# Improving a Minibinder Against the Flagellar FliJ Protein, One Substitution at a Time

The target is the flagellar FliJ protein from Alteribacillus.

Target sequence: MSFQYSFQKILEVKESEKAAKEQEYQRTVTQFEEKATKLYELLKQKETMEAANKSKVKTGMTIQELQTNEQLVLQTDRAIQHIQQQTSQARNAMYQKELELQSASVEWKKYDKVKEWQEQEYWQESKKREEEQMDELSQQRFVLQQL

Starting binder sequence: DVDELEEFLRSIADDDDDDDDGEVNADDEDNAKELMSLLKKAERSGDAMSPSFKAVIRLLKKFLENGISVKTIARLYKLLPPPFLRSR

Predicted complex (target, then binder):
């Protein structure tokens, strides 16, 4: 008789729940990386604009160029503030989904450890029974050969 | 460790808030080397840390390798909620 784990269906449910939480967590990692990358791009854009504006002031700028650059910097600052909030929210969501994944992993591991223990006991009992059957067969064969 | 990294980034962000506009010096190159060293150190000790912390560290290393200034990375770090990186 092969080993059959008494909580196999529960183990499968817990493994499925862990996998679902893993997918949710990976989605939050991707979201965080996308938001943080957009924030980095805007911060780098602002640095480049500020450096270019500083250089152009030394060589001369028209009043219209100055006004246009000021509006671009203001638009970039507003975008930075917006994505900053989104990046912070994405980071918090990633942390929360990590906690959920950790909880699901602990639940799965409990049943996985019980399965390991039951399987070890099953094989020890199977080995013991096999030894007893071999001893009985050898004894029966010996008795029959005496006759 | 993580405390060293956090204090370094906080000190850079505080200096940038005060008066670092338009003055780039050799300290920026030295700060980039220090930050990369601290990120690598945190990554090694982060094996006992959460996967989310490892993801943040990997992202900061990627930004630094892609040429983001330490000033910008420090500002990004300051914008993240402090409880996210609990080291105690």
């Amino acid at each position: 008789m092969s080993f059959q784990y008494s909580f196999q269906k529960i183990l499968e449910v817990k493994e499925s729940e862990k996998a679902a939480k893993e997918q949710e967590y990976q989605r939050t990692v991707t979201q965080f990386e996308e938001k943080a990358t957009k924030l980095y791009e805007l911060l780098k854009q602002k640095e480049t604009m500020e450096a270019a504006n500083k250089s152009k002031v030394k060589t001369g700028m028209t009043i219209q160029e100055l006004q246009t650059n000021e509006q671009l910097v203001l638009q970039t600052d507003r975008a930075i503030q917006h994505i900053q909030q989104q990046t912070s929210q994405a980071r918090n969501a990633m942390y929360q989904k990590e906690l959920e994944l950790q909880s699901a992993s602990v639940e799965w591991k409990k049943y996985d450890k019980v399965k390991e223990w039951q399987e070890q006991e099953y094989w020890q009992e199977s080995k013991k029974r096999e030894e007893e059957q071999m001893d009985e067969l050898s004894q029966q064969r010996f008795v029959l050969q005496q006759l | 460790d993580v405390d060293e990294l956090e204090e370094f980034l906080r000190s850079i962000a505080d200096d940038d808030d005060d008066d670092d506009d338009g003055e780039v010096n050799a300290d920026d190159e030295d700060n980039a080397k220090e930050l990369m060293s601290l990120l690598k150190k945190a990554e090694r000790s982060g094996d006992a840390m959460s996967p989310s912390f490892k993801a943040v560290i990997r992202l900061l290393k990627k930004f630094l390798e892609n040429g983001i200034s330490v000033k910008t990375i420090a500002r990004l770090y300051k914008l993240l909620p402090p409880p996210f990186l609990r080291s105690r």

The structures below, and the effect given for each substitution, are computed with a structure prediction model and not measured, so whether any of these designs really binds is unknown.

## L80F

The first candidate replaces Leu80, in the binder's fourth helix, with phenylalanine. It is predicted to strengthen binding, and it becomes the reference. The starting design has no pose the model trusts, so the old leucine's contacts can't be described. In the new pose, Phe80 lies against Phe32, Thr87 and Arg91 of the target. A likely reason for the gain is that the larger aromatic side chain offers more nonpolar surface to this patch.

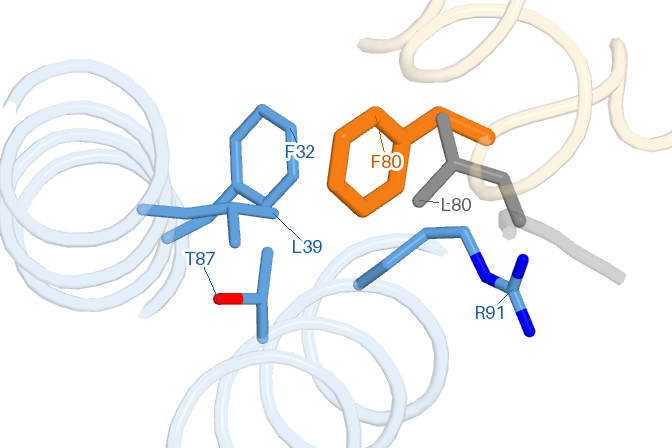
Close-up of L80F, with the old side chain in gray, the new one in orange and target residues Phe32, Leu39, Thr87 and Arg91 in blue. Only one of the repeated predictions is pictured each time, with dashes for its possible hydrogen bonds; a bond that most other predictions lack is treated as absent in the text.

## S52A

Ser52 sits in the binder's third helix, and this candidate makes it alanine. The change is predicted to weaken binding greatly, so the reference stands. In the reference, Ser52 hydrogen-bonds to the target's Tyr25 and Glu98 through its side chain, and to Tyr25 through its backbone as well. It also rests against Met94 and Tyr95. Alanine has no hydroxyl group, so the side-chain hydrogen bonds cannot form, which probably explains much of the loss. The model finds no reliable pose for this candidate.

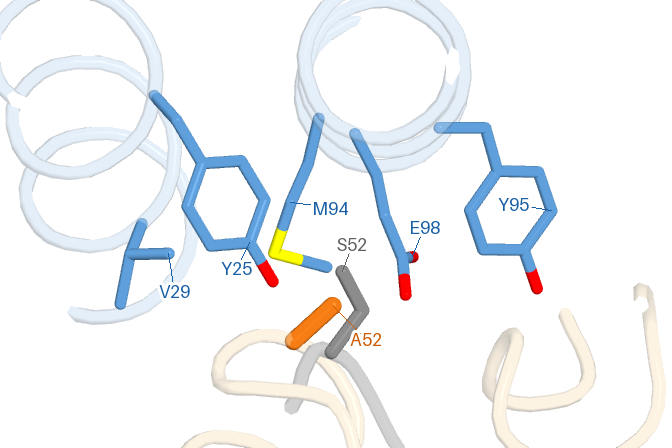
Close-up of S52A, with target residues Tyr25, Val29, Met94, Tyr95 and Glu98.

## F63K + F80R

Two phenylalanines change here: Phe63 in the third helix becomes lysine, and Phe80 in the fourth becomes arginine. Together they are predicted to weaken binding, and neither is kept. Phe63 touches the target's Ala36, Thr37 and Tyr40, while Phe80 covers Phe32, Thr87 and Arg91. Both substitutions put a positive charge where an aromatic ring was, and Arg80 would also sit near the target's own Arg91. That is a plausible cause, though the pair can't show which change does more harm, and no dependable pose remains to inspect.

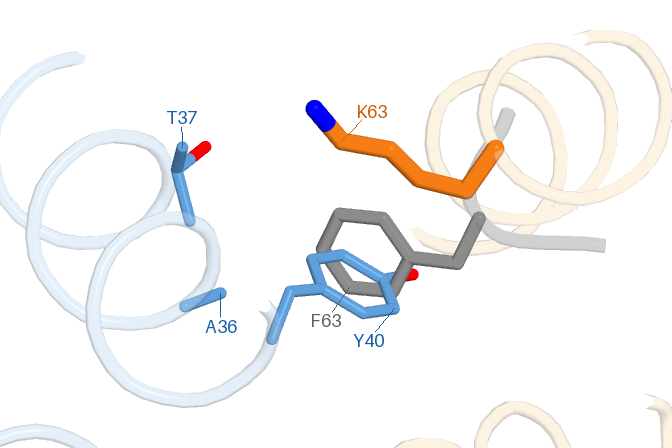
Close-up of F63K, with target residues Ala36, Thr37 and Tyr40.

## F63L

This candidate returns to Phe63 alone and makes it leucine, which is still nonpolar but has no ring. Binding is predicted to weaken greatly, and the reference keeps its phenylalanine. The ring's contacts with Ala36, Thr37 and Tyr40 have no modelled replacement, because the pose is no longer trustworthy. Being nonpolar does not seem to be enough at this position; the size or aromatic character of phenylalanine appears to matter.

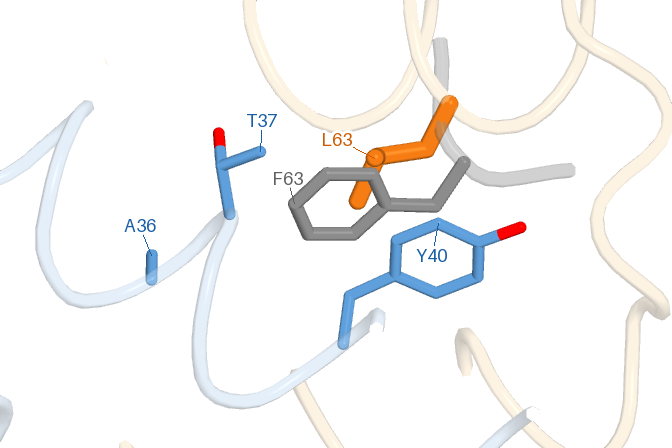
Close-up of F63L, with target residues Ala36, Thr37 and Tyr40.

## S52P

At Ser52 again, the substitution is now proline. It is predicted to weaken binding by a wide margin and is dropped. Like alanine, proline cannot supply the side-chain hydrogen bonds that serine makes to the target's Tyr25 and Glu98. The model again loses its confident placement of the binder, so what becomes of the contacts with Met94 and Tyr95 is unknown.

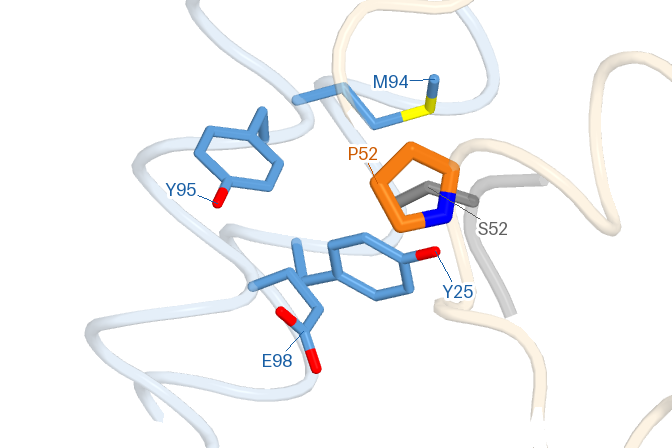
Close-up of S52P, with target residues Tyr25, Met94, Tyr95 and Glu98.

## L59W + R75I

Leu59, in the third helix, becomes tryptophan, and Arg75, in the fourth, becomes isoleucine. The pair is predicted to weaken binding, so both residues revert. In the reference, Leu59 nestles against Phe32 and Glu33 of the target. Arg75 lies near Lys46, a residue of like charge, so removing it might have been expected to help. One possible reading is that tryptophan is too bulky for the space leucine fills, but the two changes are not separated and the new pose is unreliable.

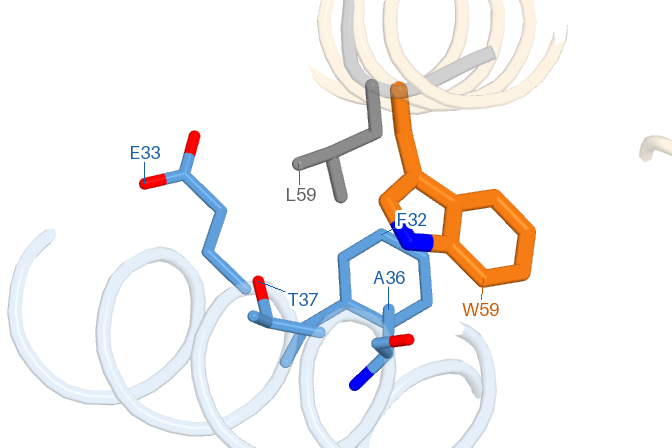
Close-up of L59W, with target residues Phe32, Glu33, Ala36 and Thr37.

## L79I + P83I

Here Leu79, near the end of the fourth helix, and Pro83, in the loop after it, both become isoleucine. Predicted binding falls steeply, and the reference is unchanged. Leu79 touches the target's Gln84 and hydrogen-bonds to Arg91 through its backbone; Pro83 leans on Tyr95. Isoleucine is nonpolar like the residues it replaces, so polarity offers no ready explanation. With no trusted pose, the contacts leave the cause open.

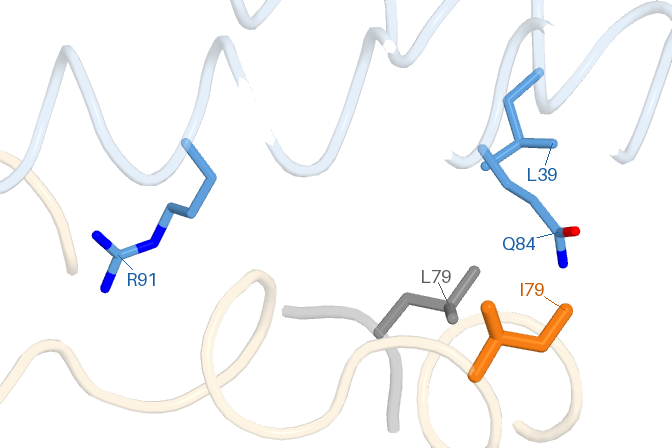
Close-up of L79I, with target residues Leu39, Gln84 and Arg91.

## S50M + P83W

Two loop residues change: Ser50, just before the third helix, becomes methionine, and Pro83 becomes tryptophan. The candidate is predicted to bind far more weakly and is set aside. Ser50 makes only slight contact with the target's Glu98, whereas Pro83 rests on Tyr95. Both new side chains are much larger than the old ones, and crowding is a reasonable suspicion. It remains only that, since the model gives no firm pose and the changes were made together.

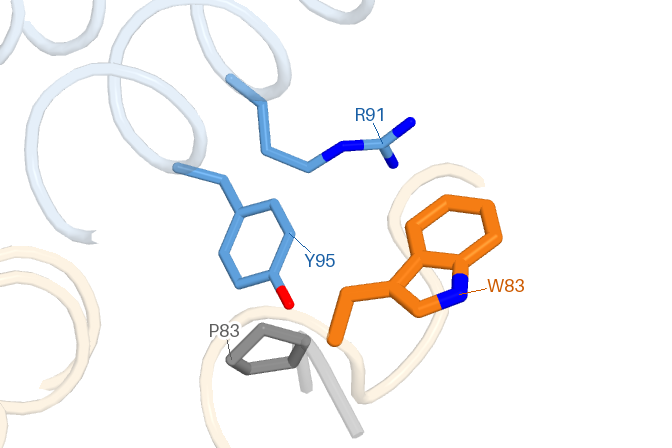
Close-up of P83W, with target residues Arg91 and Tyr95.

## S52N

Ser52 now becomes asparagine, which is polar and able to hydrogen-bond. Even so, binding is predicted to weaken greatly, and serine stays. Asparagine could in principle bond to Tyr25 and Glu98, but no credible pose shows it doing so. With alanine and proline also predicted to do badly, the inference is that this spot needs a side chain that is both small and hydrogen-bonding.

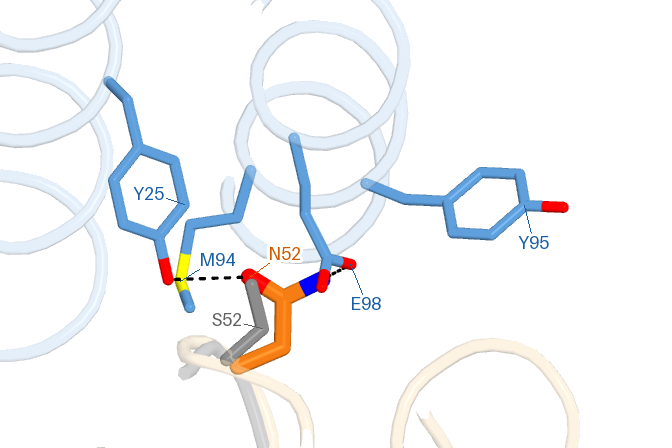
Close-up of S52N, with target residues Tyr25, Met94, Tyr95 and Glu98.

## D17I

Asp17 lies in a loop, and this candidate swaps its negative charge for nonpolar isoleucine. Predicted binding is essentially unchanged, so the reference is retained. Neither residue makes a lasting contact with the target, which fits the flat result.

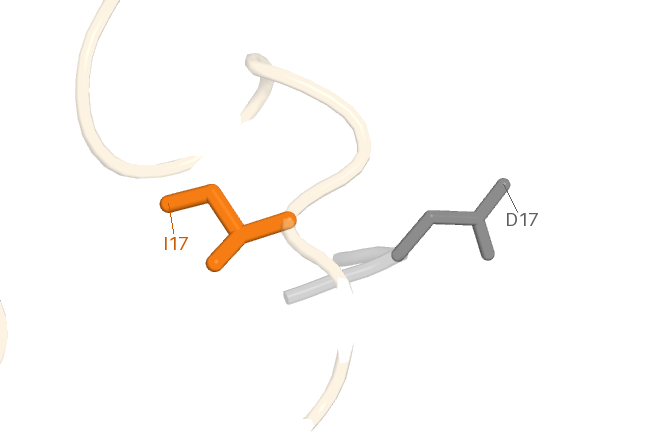
Close-up of D17I, where no target residue is close enough to be drawn.

## V56M + F63I

Both substitutions fall in the third helix: Val56 becomes methionine and Phe63 becomes isoleucine. Binding is predicted to drop sharply, and neither is carried forward. Val56 touches the target's Phe32, and Phe63 covers Ala36, Thr37 and Tyr40. Isoleucine, like leucine before it, lacks the aromatic ring, which may account for part of the damage. The share due to methionine is unknown, and the pose is again not dependable.

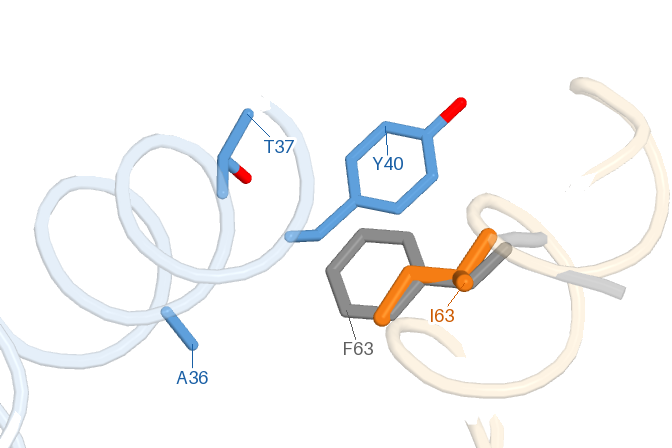
Close-up of F63I, with target residues Ala36, Thr37 and Tyr40.

## I68L

Ile68 sits in the loop between the third and fourth helices, and leucine replaces it here. The candidate is predicted to strengthen binding and becomes the new reference. Isoleucine touches only Tyr40 of the target; Leu68 reaches both Tyr40 and Lys44. Nearby, the backbone of Asn66 gains a hydrogen bond to Tyr40, while Phe80 loses its contact with Phe32. The same nonpolar bulk in a different shape seems to suit this site better.

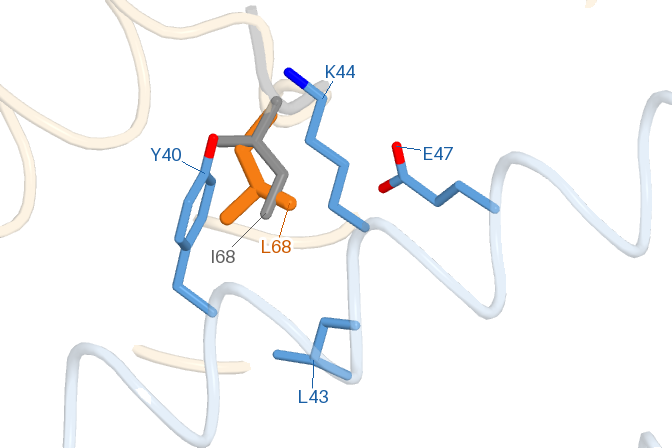
Close-up of I68L, with target residues Tyr40, Leu43, Lys44 and Glu47.

## L79T + P81V

Leu79 becomes threonine, and Pro81, in the loop just beyond, becomes valine. Together they are predicted to strengthen binding, and both join the reference. Thr79 trades leucine's nonpolar contact with Gln84 for a hydrogen bond, and its backbone still bonds to Arg91. Residue 81 makes only slight contact with Arg91 and Tyr95 either way. Elsewhere, Arg75 gains a hydrogen bond to Gln84, and Phe80 reaches Phe32 and Ala36 but leaves Leu39. Asn66 loses its bond to Tyr40, and Pro83 its contact with Tyr95. A polar partner for polar Gln84 is a sensible explanation, though the two changes are not tested apart.

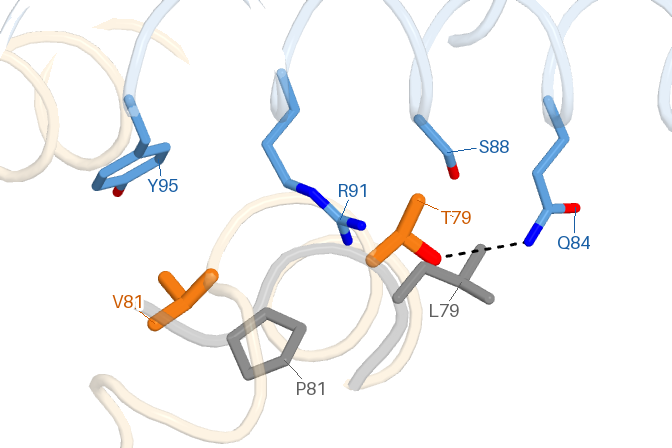
Close-up of L79T + P81V, with target residues Gln84, Ser88, Arg91 and Tyr95.

## F80W

Phe80 is now exchanged for tryptophan, a larger aromatic. Predicted binding stays about level, so phenylalanine remains. Trp80 keeps the contacts with Phe32, Ala36 and Thr87, adds Arg91, and gains a backbone hydrogen bond to Tyr95. Asn66 also regains its bond to Tyr40. Against that, Arg75 and Thr79 lose their hydrogen bonds to Gln84, and Leu76 leaves Leu39. The gains and losses may simply offset each other.

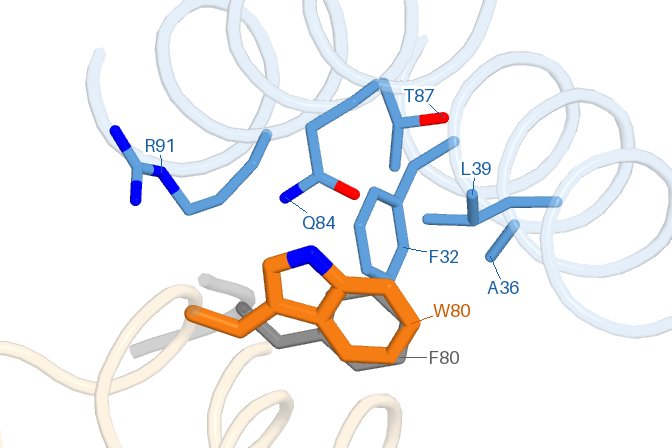
Close-up of F80W, with target residues Phe32, Ala36, Leu39, Gln84, Thr87 and Arg91.

## N66I + T72L

Asn66, at the end of the third helix, becomes isoleucine, and Thr72, early in the fourth, becomes leucine. The pair is predicted to weaken binding severely, and the reference keeps both polar residues. Ile66 does settle on Tyr40, where asparagine had only light contact with Tyr40 and Lys44. Leu72, however, gives up threonine's hydrogen bond to Glu47 and its contact with Leu43, keeping only a nonpolar contact with Glu47. Arg75 and Thr79 also lose their bonds to Gln84. Lost polar pairing is a likely contributor, but the two substitutions can't be told apart.

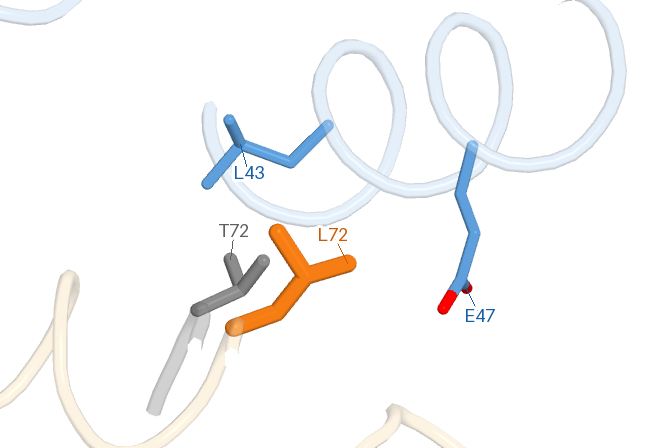
Close-up of T72L, with target residues Leu43 and Glu47.

## G22F

Gly22, in a loop, becomes phenylalanine. The candidate is predicted to bind about as well as the reference, which is kept. Glycine only grazes the target's Lys54, and the new ring finds no lasting contact of its own. The neighboring Asp21 gains a salt bridge with Lys54, yet this brings no clear predicted benefit.

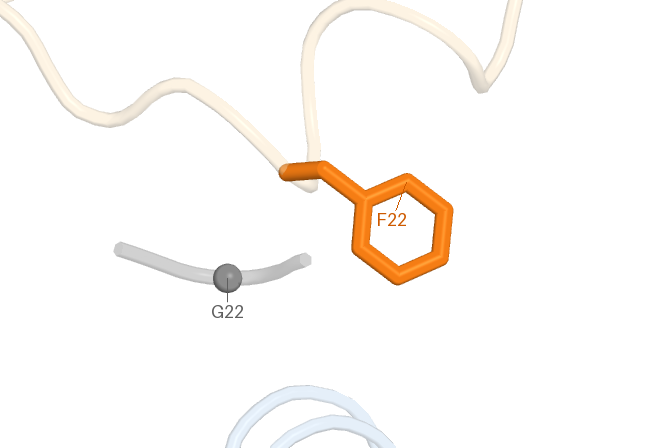
Close-up of G22F, with the old binder laid onto the new pose and no target residue close enough to be drawn.

## A55L + T72N

Ala55, in the third helix, becomes leucine, and Thr72 becomes asparagine. Binding is predicted to strengthen, and both substitutions enter the reference. Alanine makes slight contact with Glu33, whereas Leu55 lies against both Phe32 and Glu33. Asn72 preserves threonine's contact with Leu43 and its hydrogen bond to Glu47. Arg75 now touches Leu43 and Thr79 touches Thr87, while Leu59 leaves Glu33 and Phe63 leaves Thr37. The added nonpolar surface at position 55 is the most visible change, but the credit belongs to the pair.

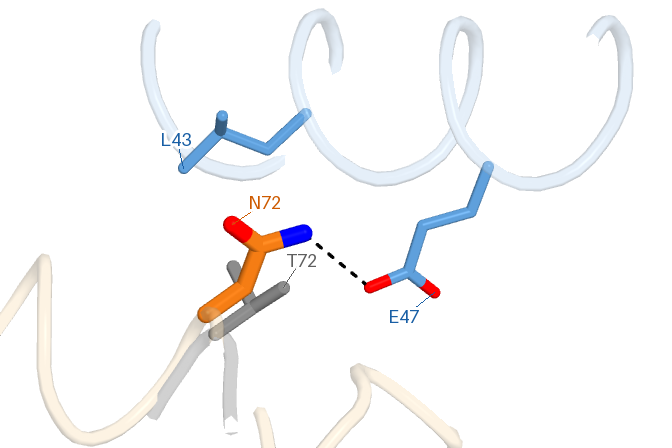
Close-up of T72N, with target residues Leu43 and Glu47.

## F63Y

Phe63 becomes tyrosine, which keeps the ring and adds a hydroxyl. No clear change in binding is predicted, and phenylalanine stays. Tyr63 still rests on Tyr40 but loses Ala36, and Leu59 loses its contact with Phe32. Keeping an aromatic ring may be what spares this candidate the losses predicted with leucine.

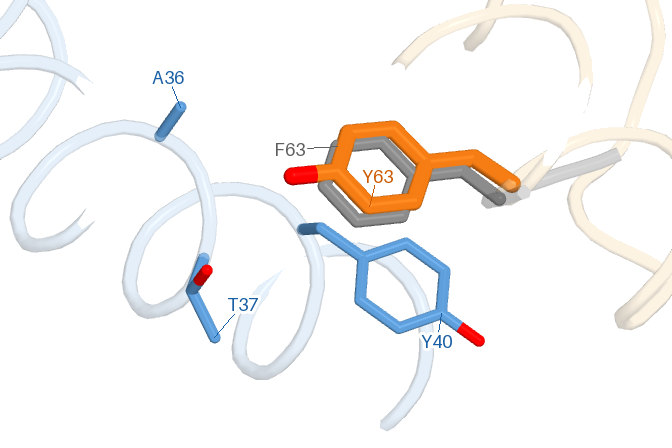
Close-up of F63Y, with target residues Ala36, Thr37 and Tyr40.

## R75E

Arg75 becomes glutamate, reversing its charge. Binding is predicted to hold about steady, so arginine is retained. Arg75 touches Leu43 and hydrogen-bonds to Gln84, while Glu75 has no lasting contact with the target. The lost contacts would suggest a penalty, and nothing in the pose explains why none is predicted.

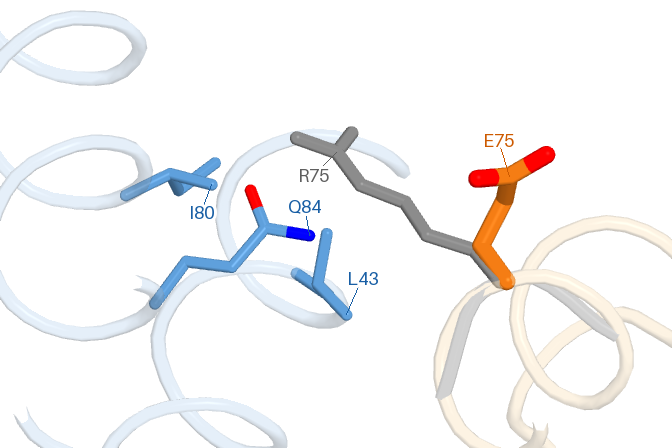
Close-up of R75E, with target residues Leu43, Ile80 and Gln84.

## The best design

The best design is the reference built by A55L + T72N. It carries L80F, I68L, L79T, P81V, A55L and T72N, and is predicted to bind far more strongly than the starting design, with a confident pose.

Final binder sequence: DVDELEEFLRSIADDDDDDDDGEVNADDEDNAKELMSLLKKAERSGDAMSPSFKLVIRLLKKFLENGLSVKNIARLYKTFVPPFLRSR

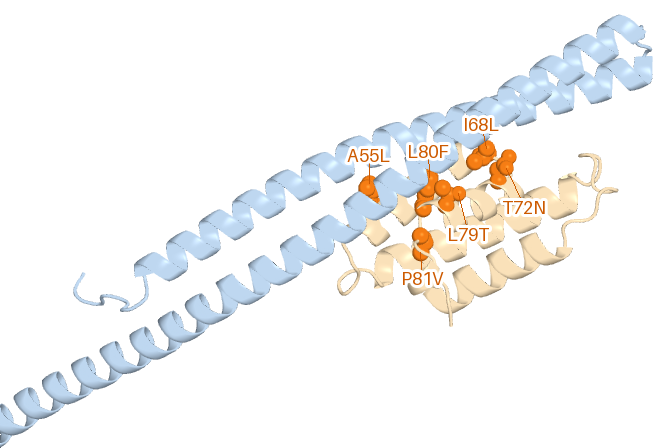
The whole final complex, with the target in pale blue, the binder in pale orange and the side chains that differ from the start as orange spheres.

## What this target wants from a binder

The predictions favor a binder that lays two helices along FliJ and matches its mix of nonpolar and polar patches. Around Phe32, Ala36 and Tyr40, they favor nonpolar side chains, with aromatic rings at 63 and 80. Phenylalanine and tyrosine score alike at 63, where leucine is predicted to be costly; phenylalanine and tryptophan are level at 80. Leu55, Val56 and Leu59 extend this surface over Phe32, and Leu68 suits Tyr40, Leu43 and Lys44.

Polar spots need equal care. Position 52 should stay serine, since alanine, proline and asparagine are all predicted to weaken binding greatly. At 72, a side chain that can hydrogen-bond to Glu47 looks preferable to leucine, and at 79 threonine pairs well with Gln84, though both lessons come from paired changes.

What to avoid is positive charge at 63 and 80, again judged only as a pair, and casual changes to Pro83, since both candidates that altered it fared badly alongside a second substitution. Positions 17, 22 and 75 tolerate the changes tried, so they offer freedom but little predicted gain.